# Fitting a nanobody to a loop-rich face of a biotin ligase

A surface built from loops and short stretches of helix poses an awkward chemical problem. Nonpolar side chains lie beside charges and exposed backbone, so a binder must cover the former without depriving the latter of hydrogen-bonding partners. The target here was such a surface on biotin–[biotin carboxyl-carrier protein] ligase from a candidate-phylum bacterium, and the binder was a nanobody. All structures and effects described were computed, and real binding may differ.

Target sequence: MIATDLLSVEGIRRGLGASTVGRQLYLFGEVQSTNVALRSLAREGAVEGTVVLAESQRAGRGRLGREWFSPSGVNLYASVLFRPHFAPRQAPCFSFIASLAAADAVKELGPSPAIKWPNDLLVDRKKVAGSLVECATRGDEIEFLILGIGINVNVPLSALRAALGLAGVNATSLAAVLGQEVDRNALAASYLTHLDGWARRYKAGGPEPILAAWRERDILTGRRIEVRGEGGGFEGRALGVDGDGHLLVDDSHGQRHIALSEEIRILE

Starting nanobody: QVQLQESGGGLVQAGGSLRLSCAASGNTSGIYEMGWYRQAPGKEREFVAAIIRRGIPFYADSVKGRFTISRDNAKNTVYLQMNSLKPEDTAVYYCASGDGKYWGQGTQVTVSS

Backbone model:
Amino acid sequence: MIATDLLSVEGIRRGLGASTVGRQLYLFGEVQSTNVALRSLAREGAVEGTVVLAESQRAGRGRLGREWFSPSGVNLYASVLFRPHFAPRQAPCFSFIASLAAADAVKELGPSPAIKWPNDLLVDRKKVAGSLVECATRGDEIEFLILGIGINVNVPLSALRAALGLAGVNATSLAAVLGQEVDRNALAASYLTHLDGWARRYKAGGPEPILAAWRERDILTGRRIEVRGEGGGFEGRALGVDGDGHLLVDDSHGQRHIALSEEIRILE
Amino acid sequence: QVQLQESGGGLVQAGGSLRLSCAASGNTSGIYEMGWYRQAPGKEREFVAAIIRRGIPFYADSVKGRFTISRDNAKNTVYLQMNSLKPEDTAVYYCASGDGKYWGQGTQVTVSS
């Protein structure tokens, strides 16, 4: 019986080993969002590697002001605190480690995930996870960085469609893909372990190992896409990410564009 | 291949109760989620309730607090207990797998005022 698919600090910590990420774990029943809760702890001096998990979120946050659907008991909502010494312009590339870690954790279950810039994790071209980076800065330096992720683990497809409307046809969950429930404690431990590994690689080698791994999982490069920005958009061919983690796109007139945070739709 | 068979529909007065059953047969090993949908005359089919293999239920807002979905994994059967029925609940009720691949034939529920 999976009666133990309640998240538990002990269950997660048992899988972490000597990981810096997860050395302090806070698990809540419900929060406004795990990023908000962790920001409060960070301002009170929480150490790097502190993790907030919740069973549900009242106002889960996505990119561009969107909500992240956050029902209780079926998914993973986690935020991790970093206190890096790099400049704020390096945060987008660093934040790719969330998608990379989630991809590694999902691949262990069998699927071959892909990443849609900037931080959407896809299985069979449907979104299973999204991440959100938030920084607090002091001058030209990052005081702390919060890296949040929501993973659709055991949520049924019907609930995703009901909550997300038309967007729900492009969402899925790991359990729906696999035809069986996923152990959320094991998944959380795997994600946090891989995240720690990617954070260490960034610290040791800078952005290039991260960018190389990202490009291996990138679903956009070579494809025709629509870039949607304020006041309209344009179409072009995705060329991949640059050294700062921004998306390079060539339009049909031969002009190269840099997308920073825009919404991307695959056209082909 | 999976076959789904609904039963338990009928005519009931407003305020009454009915219990629907959906028996699944065949190779159900790949089915994580089962659910109930309904379609009233002239309207689109709409989600009512779903349940995952572990027994966690999900409901449409219009039925929360009145309907209860449950499952018996040993019998491969999903149930929908419908209480405090209203005329607007009148519809054909369909059992379906969550991926939409398998559907039952439907069972009529009619709630008279």

Residues are numbered sequentially along each chain, without an antibody numbering scheme. Each mutant was built from, and compared with, the best design so far, called the parent.

## Around the target's P156

E33K+I52L in the binder was predicted to weaken binding greatly. In the parent, E33 of CDR1 and I52 of CDR2 both rested against target P156, and E33 also hydrogen-bonded to target S158 and the backbone of L157 and S158. The mutant could not be placed reliably on the target. Lysine cannot accept hydrogen bonds as glutamate does, and leucine branches differently from isoleucine, so either replacement could have been responsible.

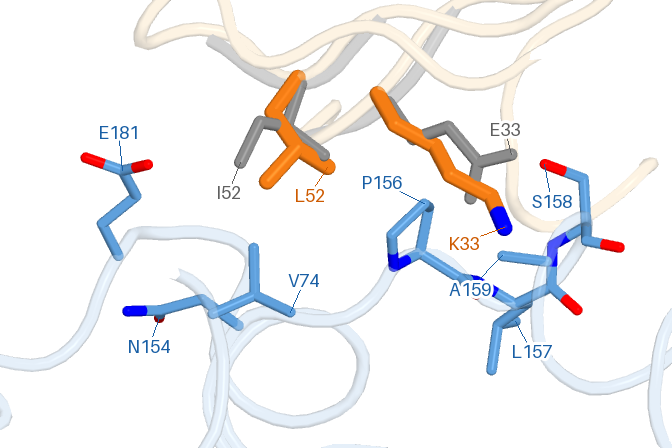
E33K+I52L laid onto the parent's pose near target P156, L157 and S158, with old side chains gray, new ones orange and target residues blue. Only one of the repeated predictions is pictured each time, with dashes for its possible hydrogen bonds; a bond that most other predictions lack is treated as absent in the text.

G30P+A50K was expected to make the binder less potent than the parent. Position 30 in CDR1 only grazed target G179 either way. In CDR2, A50 had just reached target S158, whereas K50 lay against P156. The binder shifted, and its E33 lost the P156 contact and the hydrogen bonds to the target backbone. A long, charged side chain may have crowded this spot, although proline could also have altered CDR1.

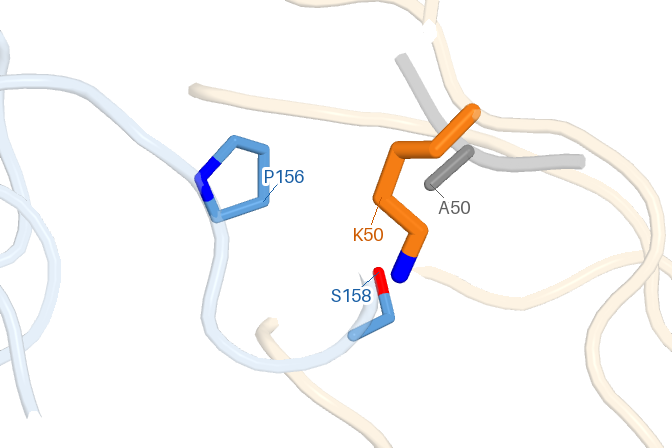
A50K beside target P156 and S158.

## CDR2 and the acidic edge

With R54N+D99V introduced, predicted affinity held about steady, and the parent was retained. R54 in CDR2 had formed salt bridges with target D5 and E181 and hydrogen bonds to the backbone of D5 and G73, while lying near the like-charged R184. N54 merely brushed target A3 and E181. In CDR3, V99 settled against target L157, S158 and R161, where D99 had hardly reached L157. Either the arginine was worth less than its contacts suggested, or the valine made up for its loss.

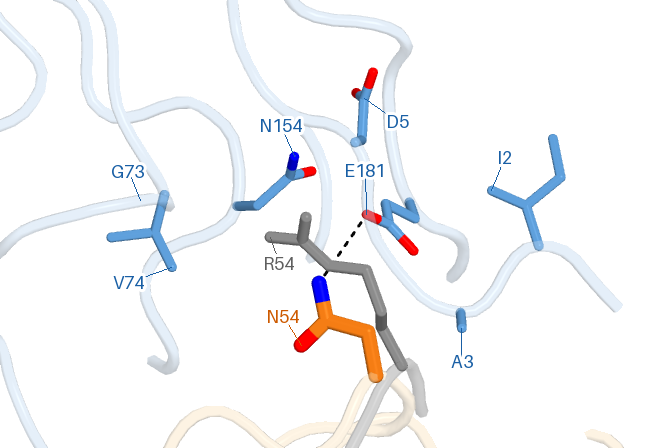
R54N near target A3, D5, G73 and E181.

In silico, E33W+R54K lowered affinity. W33 still met target P156 but lacked the glutamate's hydrogen bonds, and K54 kept the salt bridge to target D5 while losing E181. The binder's Y32 also parted from target N154 and Q180. New contacts by binder I56 and D99 evidently did not compensate, and the bulky tryptophan may have disturbed its neighbor.

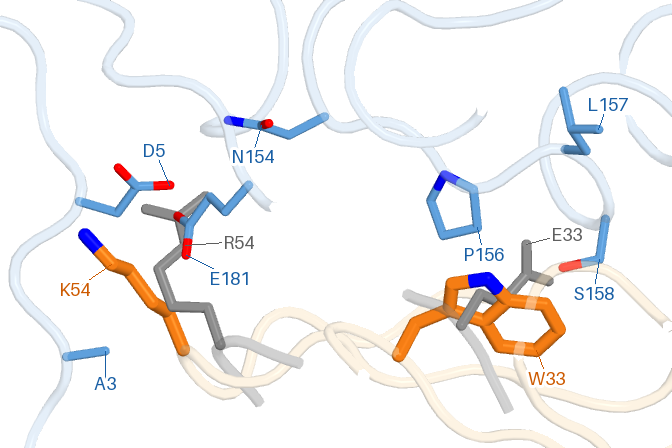
E33W+R54K with target D5, P156, L157, S158 and E181.

R53S+R54S in CDR2 strengthened modelled binding, and this mutant became the parent. R53 had hydrogen-bonded to the backbone of target G179, whereas S53 only skimmed M1 and E181. S54 exchanged the arginine's network for a hydrogen bond to target E181. Exposed salt bridges often contribute little, because they cost water and side-chain freedom. Short hydroxyl side chains may have been cheaper to seat, and they removed the charge near target R184.

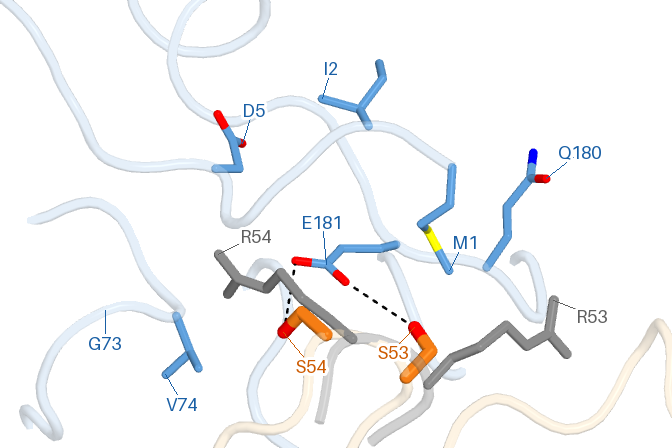
R53S+R54S near target M1, D5, G73 and E181.

## The nonpolar middle

I52A+I56H was predicted to leave the binder far less potent than its parent. These CDR2 isoleucines had covered target P156 and V74, respectively, and without them no dependable binding arrangement emerged. Shortening one and making the other polar plausibly stripped away nonpolar contact, though their separate effects were unknown.

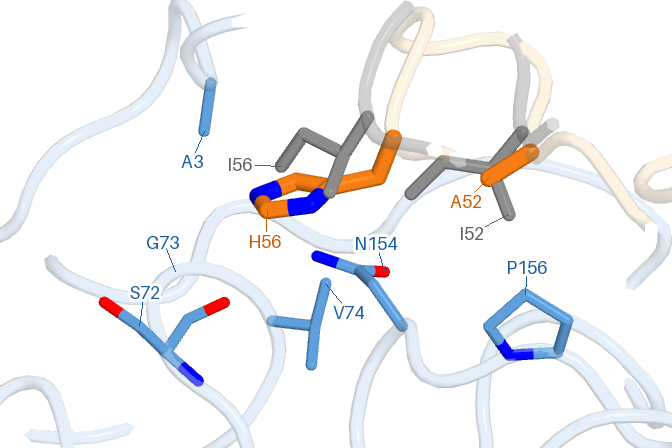
I52A+I56H near target V74 and P156.

With G30N+A50V introduced, computed affinity rose, and both replacements were carried forward. N30 remained at the fringe of target G179, but V50 fitted against target P156 and S158, which alanine had scarcely reached. The contacts pointed to valine as the likelier contributor, although it was not tested alone. Its compact branch may have filled space without the length or charge of the earlier lysine.

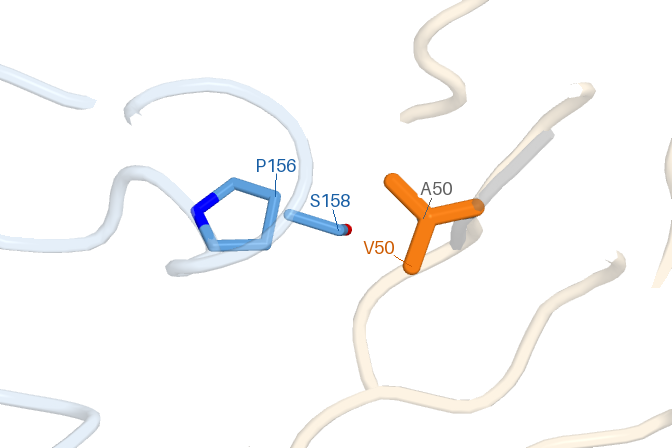
A50V beside target P156 and S158.

## From CDR3 across to E181

In silico, D99N raised affinity, giving a new parent. The CDR3 asparagine kept the aspartate's contact with target L157 and added a hydrogen bond to the backbone of A176. An amide can donate to a backbone carbonyl, which a carboxylate cannot, and this probably helped. Elsewhere, binder Y32 traded target N154 for A176, and binder I52 and the S53 backbone engaged E181. The gain came even though binder E33 lost hydrogen bonds to target L157 and S158.

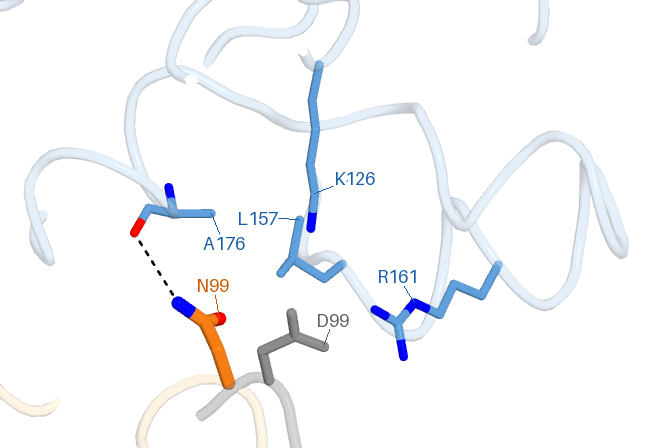
D99N with target L157, R161 and A176.

E33D+S54L was predicted to weaken binding. The shorter D33 almost lost touch with target P156. L54 leaned on target D5 and E181, without the hydrogen bonds that serine's side chain and backbone had made to E181. Binder Y32 also left target A176 and G179. Nonpolar bulk beside carboxylates was a plausible liability, as was the reduced reach at position 33.

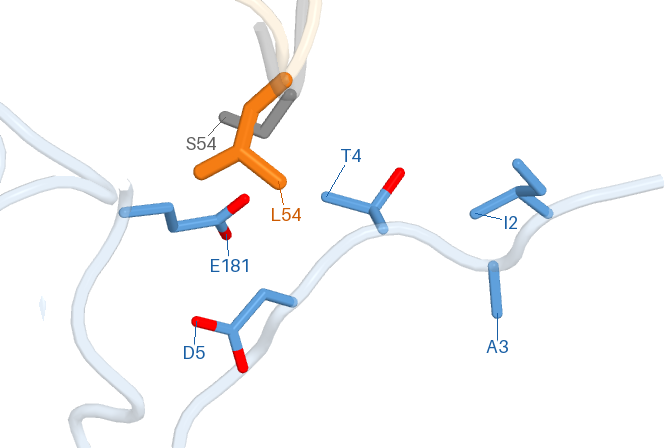
S54L near target D5 and E181.

S53L+S54K was expected to render the binder less potent. Both parental serines had hydrogen-bonded to target E181 through side chain and backbone. L53 found no lasting partner, while K54 lay against target D5 and formed a salt bridge with E181. Binder Y32 and I52 lost contacts too. Charge pairing apparently could not stand in for the close approach of the serines.

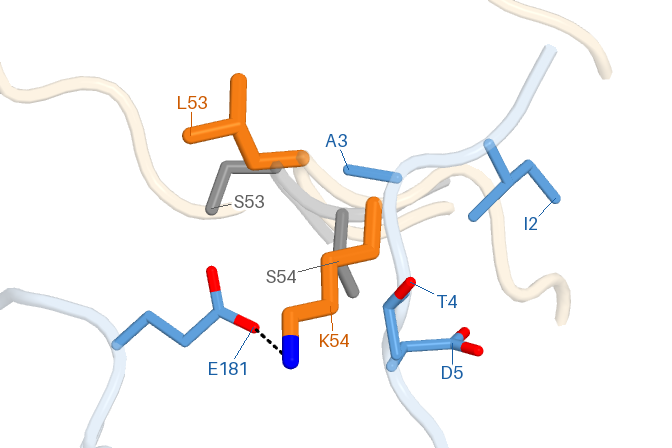
S53L+S54K near target D5 and E181.

## The CDR1 and CDR3 flank

With Y32D introduced, modelled affinity fell. The CDR1 tyrosine had spread across target P156, A175, A176, G179, Q180 and E181. Aspartate held only Q180 and brought negative charge close to E181, while binder N99 switched its hydrogen bond from target A176 to L157. Lost aromatic surface and charge repulsion probably both mattered.

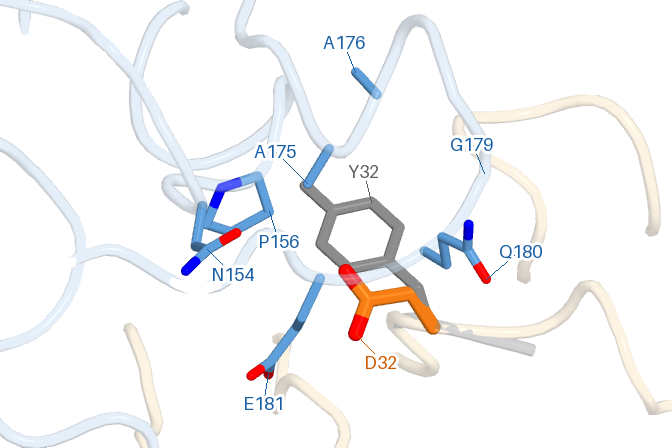
Y32D among target P156, A175, A176, G179, Q180 and E181.

In silico, N30R left affinity essentially unchanged, and N30 stayed. Asparagine had lightly brushed target G179 and Q180, and arginine brushed only G179. Tolerance of so different a side chain suggested that this CDR1 position lay outside the working interface.

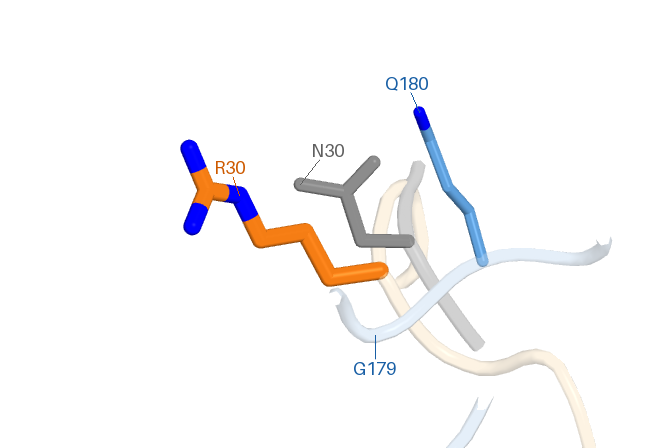
N30R beside target G179 and Q180.

N99A in CDR3 weakened predicted binding. Alanine still touched target L157, and its backbone hydrogen-bonded to R161, but the bond to A176 disappeared. Binder Y32 and I52 lost target A176 and E181, respectively, while binder E33 regained its hydrogen bonds. This largely reversed the rearrangement seen with D99N, supporting the idea that the amide held the binder in a more favorable position.

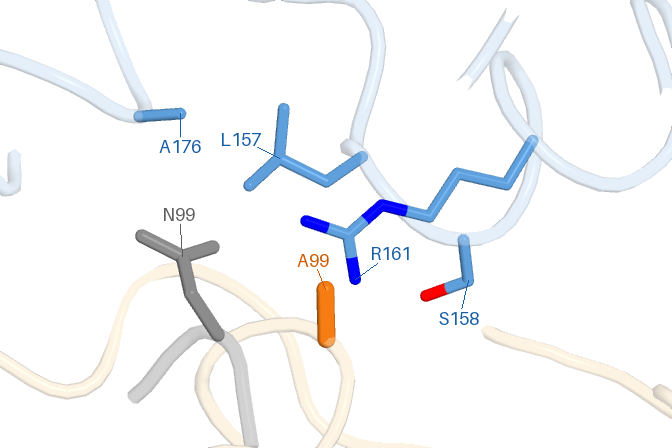
N99A near target L157, R161 and A176.

## CDR2 against P156

V50Y+I52E was predicted to make the binder much less potent. Both parental residues had pressed against target P156, with I52 also reaching E181, and the mutant yielded no trustworthy complex. Tyrosine may have been too large, while glutamate would have put charge on a nonpolar patch beside another acid.

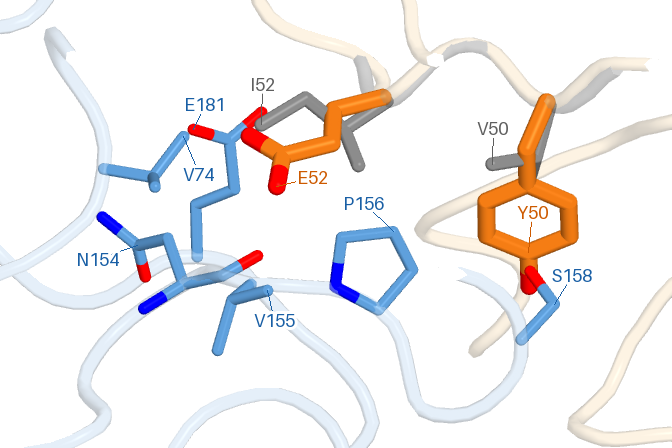
V50Y+I52E laid onto the parent's pose near target P156, S158 and E181.

## What the target favored

The best design carried G30N+A50V+R53S+R54S+D99N. It was predicted to bind far better than the starting nanobody, with a confidently modelled interface.

Final nanobody: QVQLQESGGGLVQAGGSLRLSCAASGNTSNIYEMGWYRQAPGKEREFVAVIISSGIPFYADSVKGRFTISRDNAKNTVYLQMNSLKPEDTAVYYCASGNGKYWGQGTQVTVSS

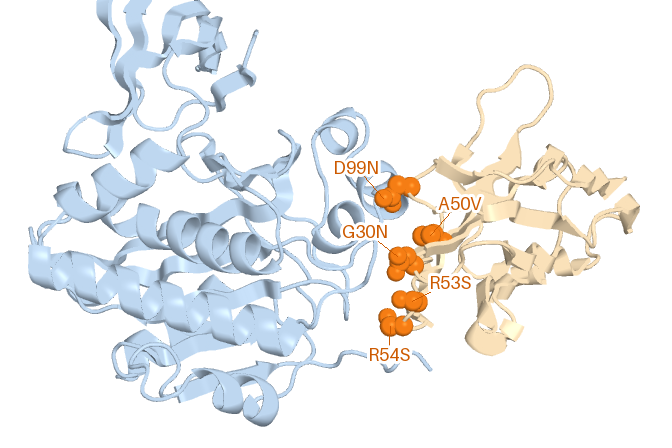
The final complex, with the target pale blue, the binder pale orange and side chains that differ from the start as orange spheres.

The predictions favored a close, nonpolar cover for target P156 and V74, supplied by binder V50, I52, I56 and F58, with framework F47 against target S158 and A162. F47 and F58 were never varied. Every mutant that replaced I52 lost its pose, and every one that replaced E33 fared worse, so both looked worth keeping, although each was always changed alongside another residue.

Around that center, the predictions favored a broad aromatic side chain at binder position 32, small hydrogen-bonding residues at 53 and 54 facing target E181, and an amide at 99 to reach the A176 backbone. Position 30 appeared permissive. They argued against large side chains at 50, long charged or bulky nonpolar ones at 53 and 54, and acids at 32 or 52, close to the target's E181.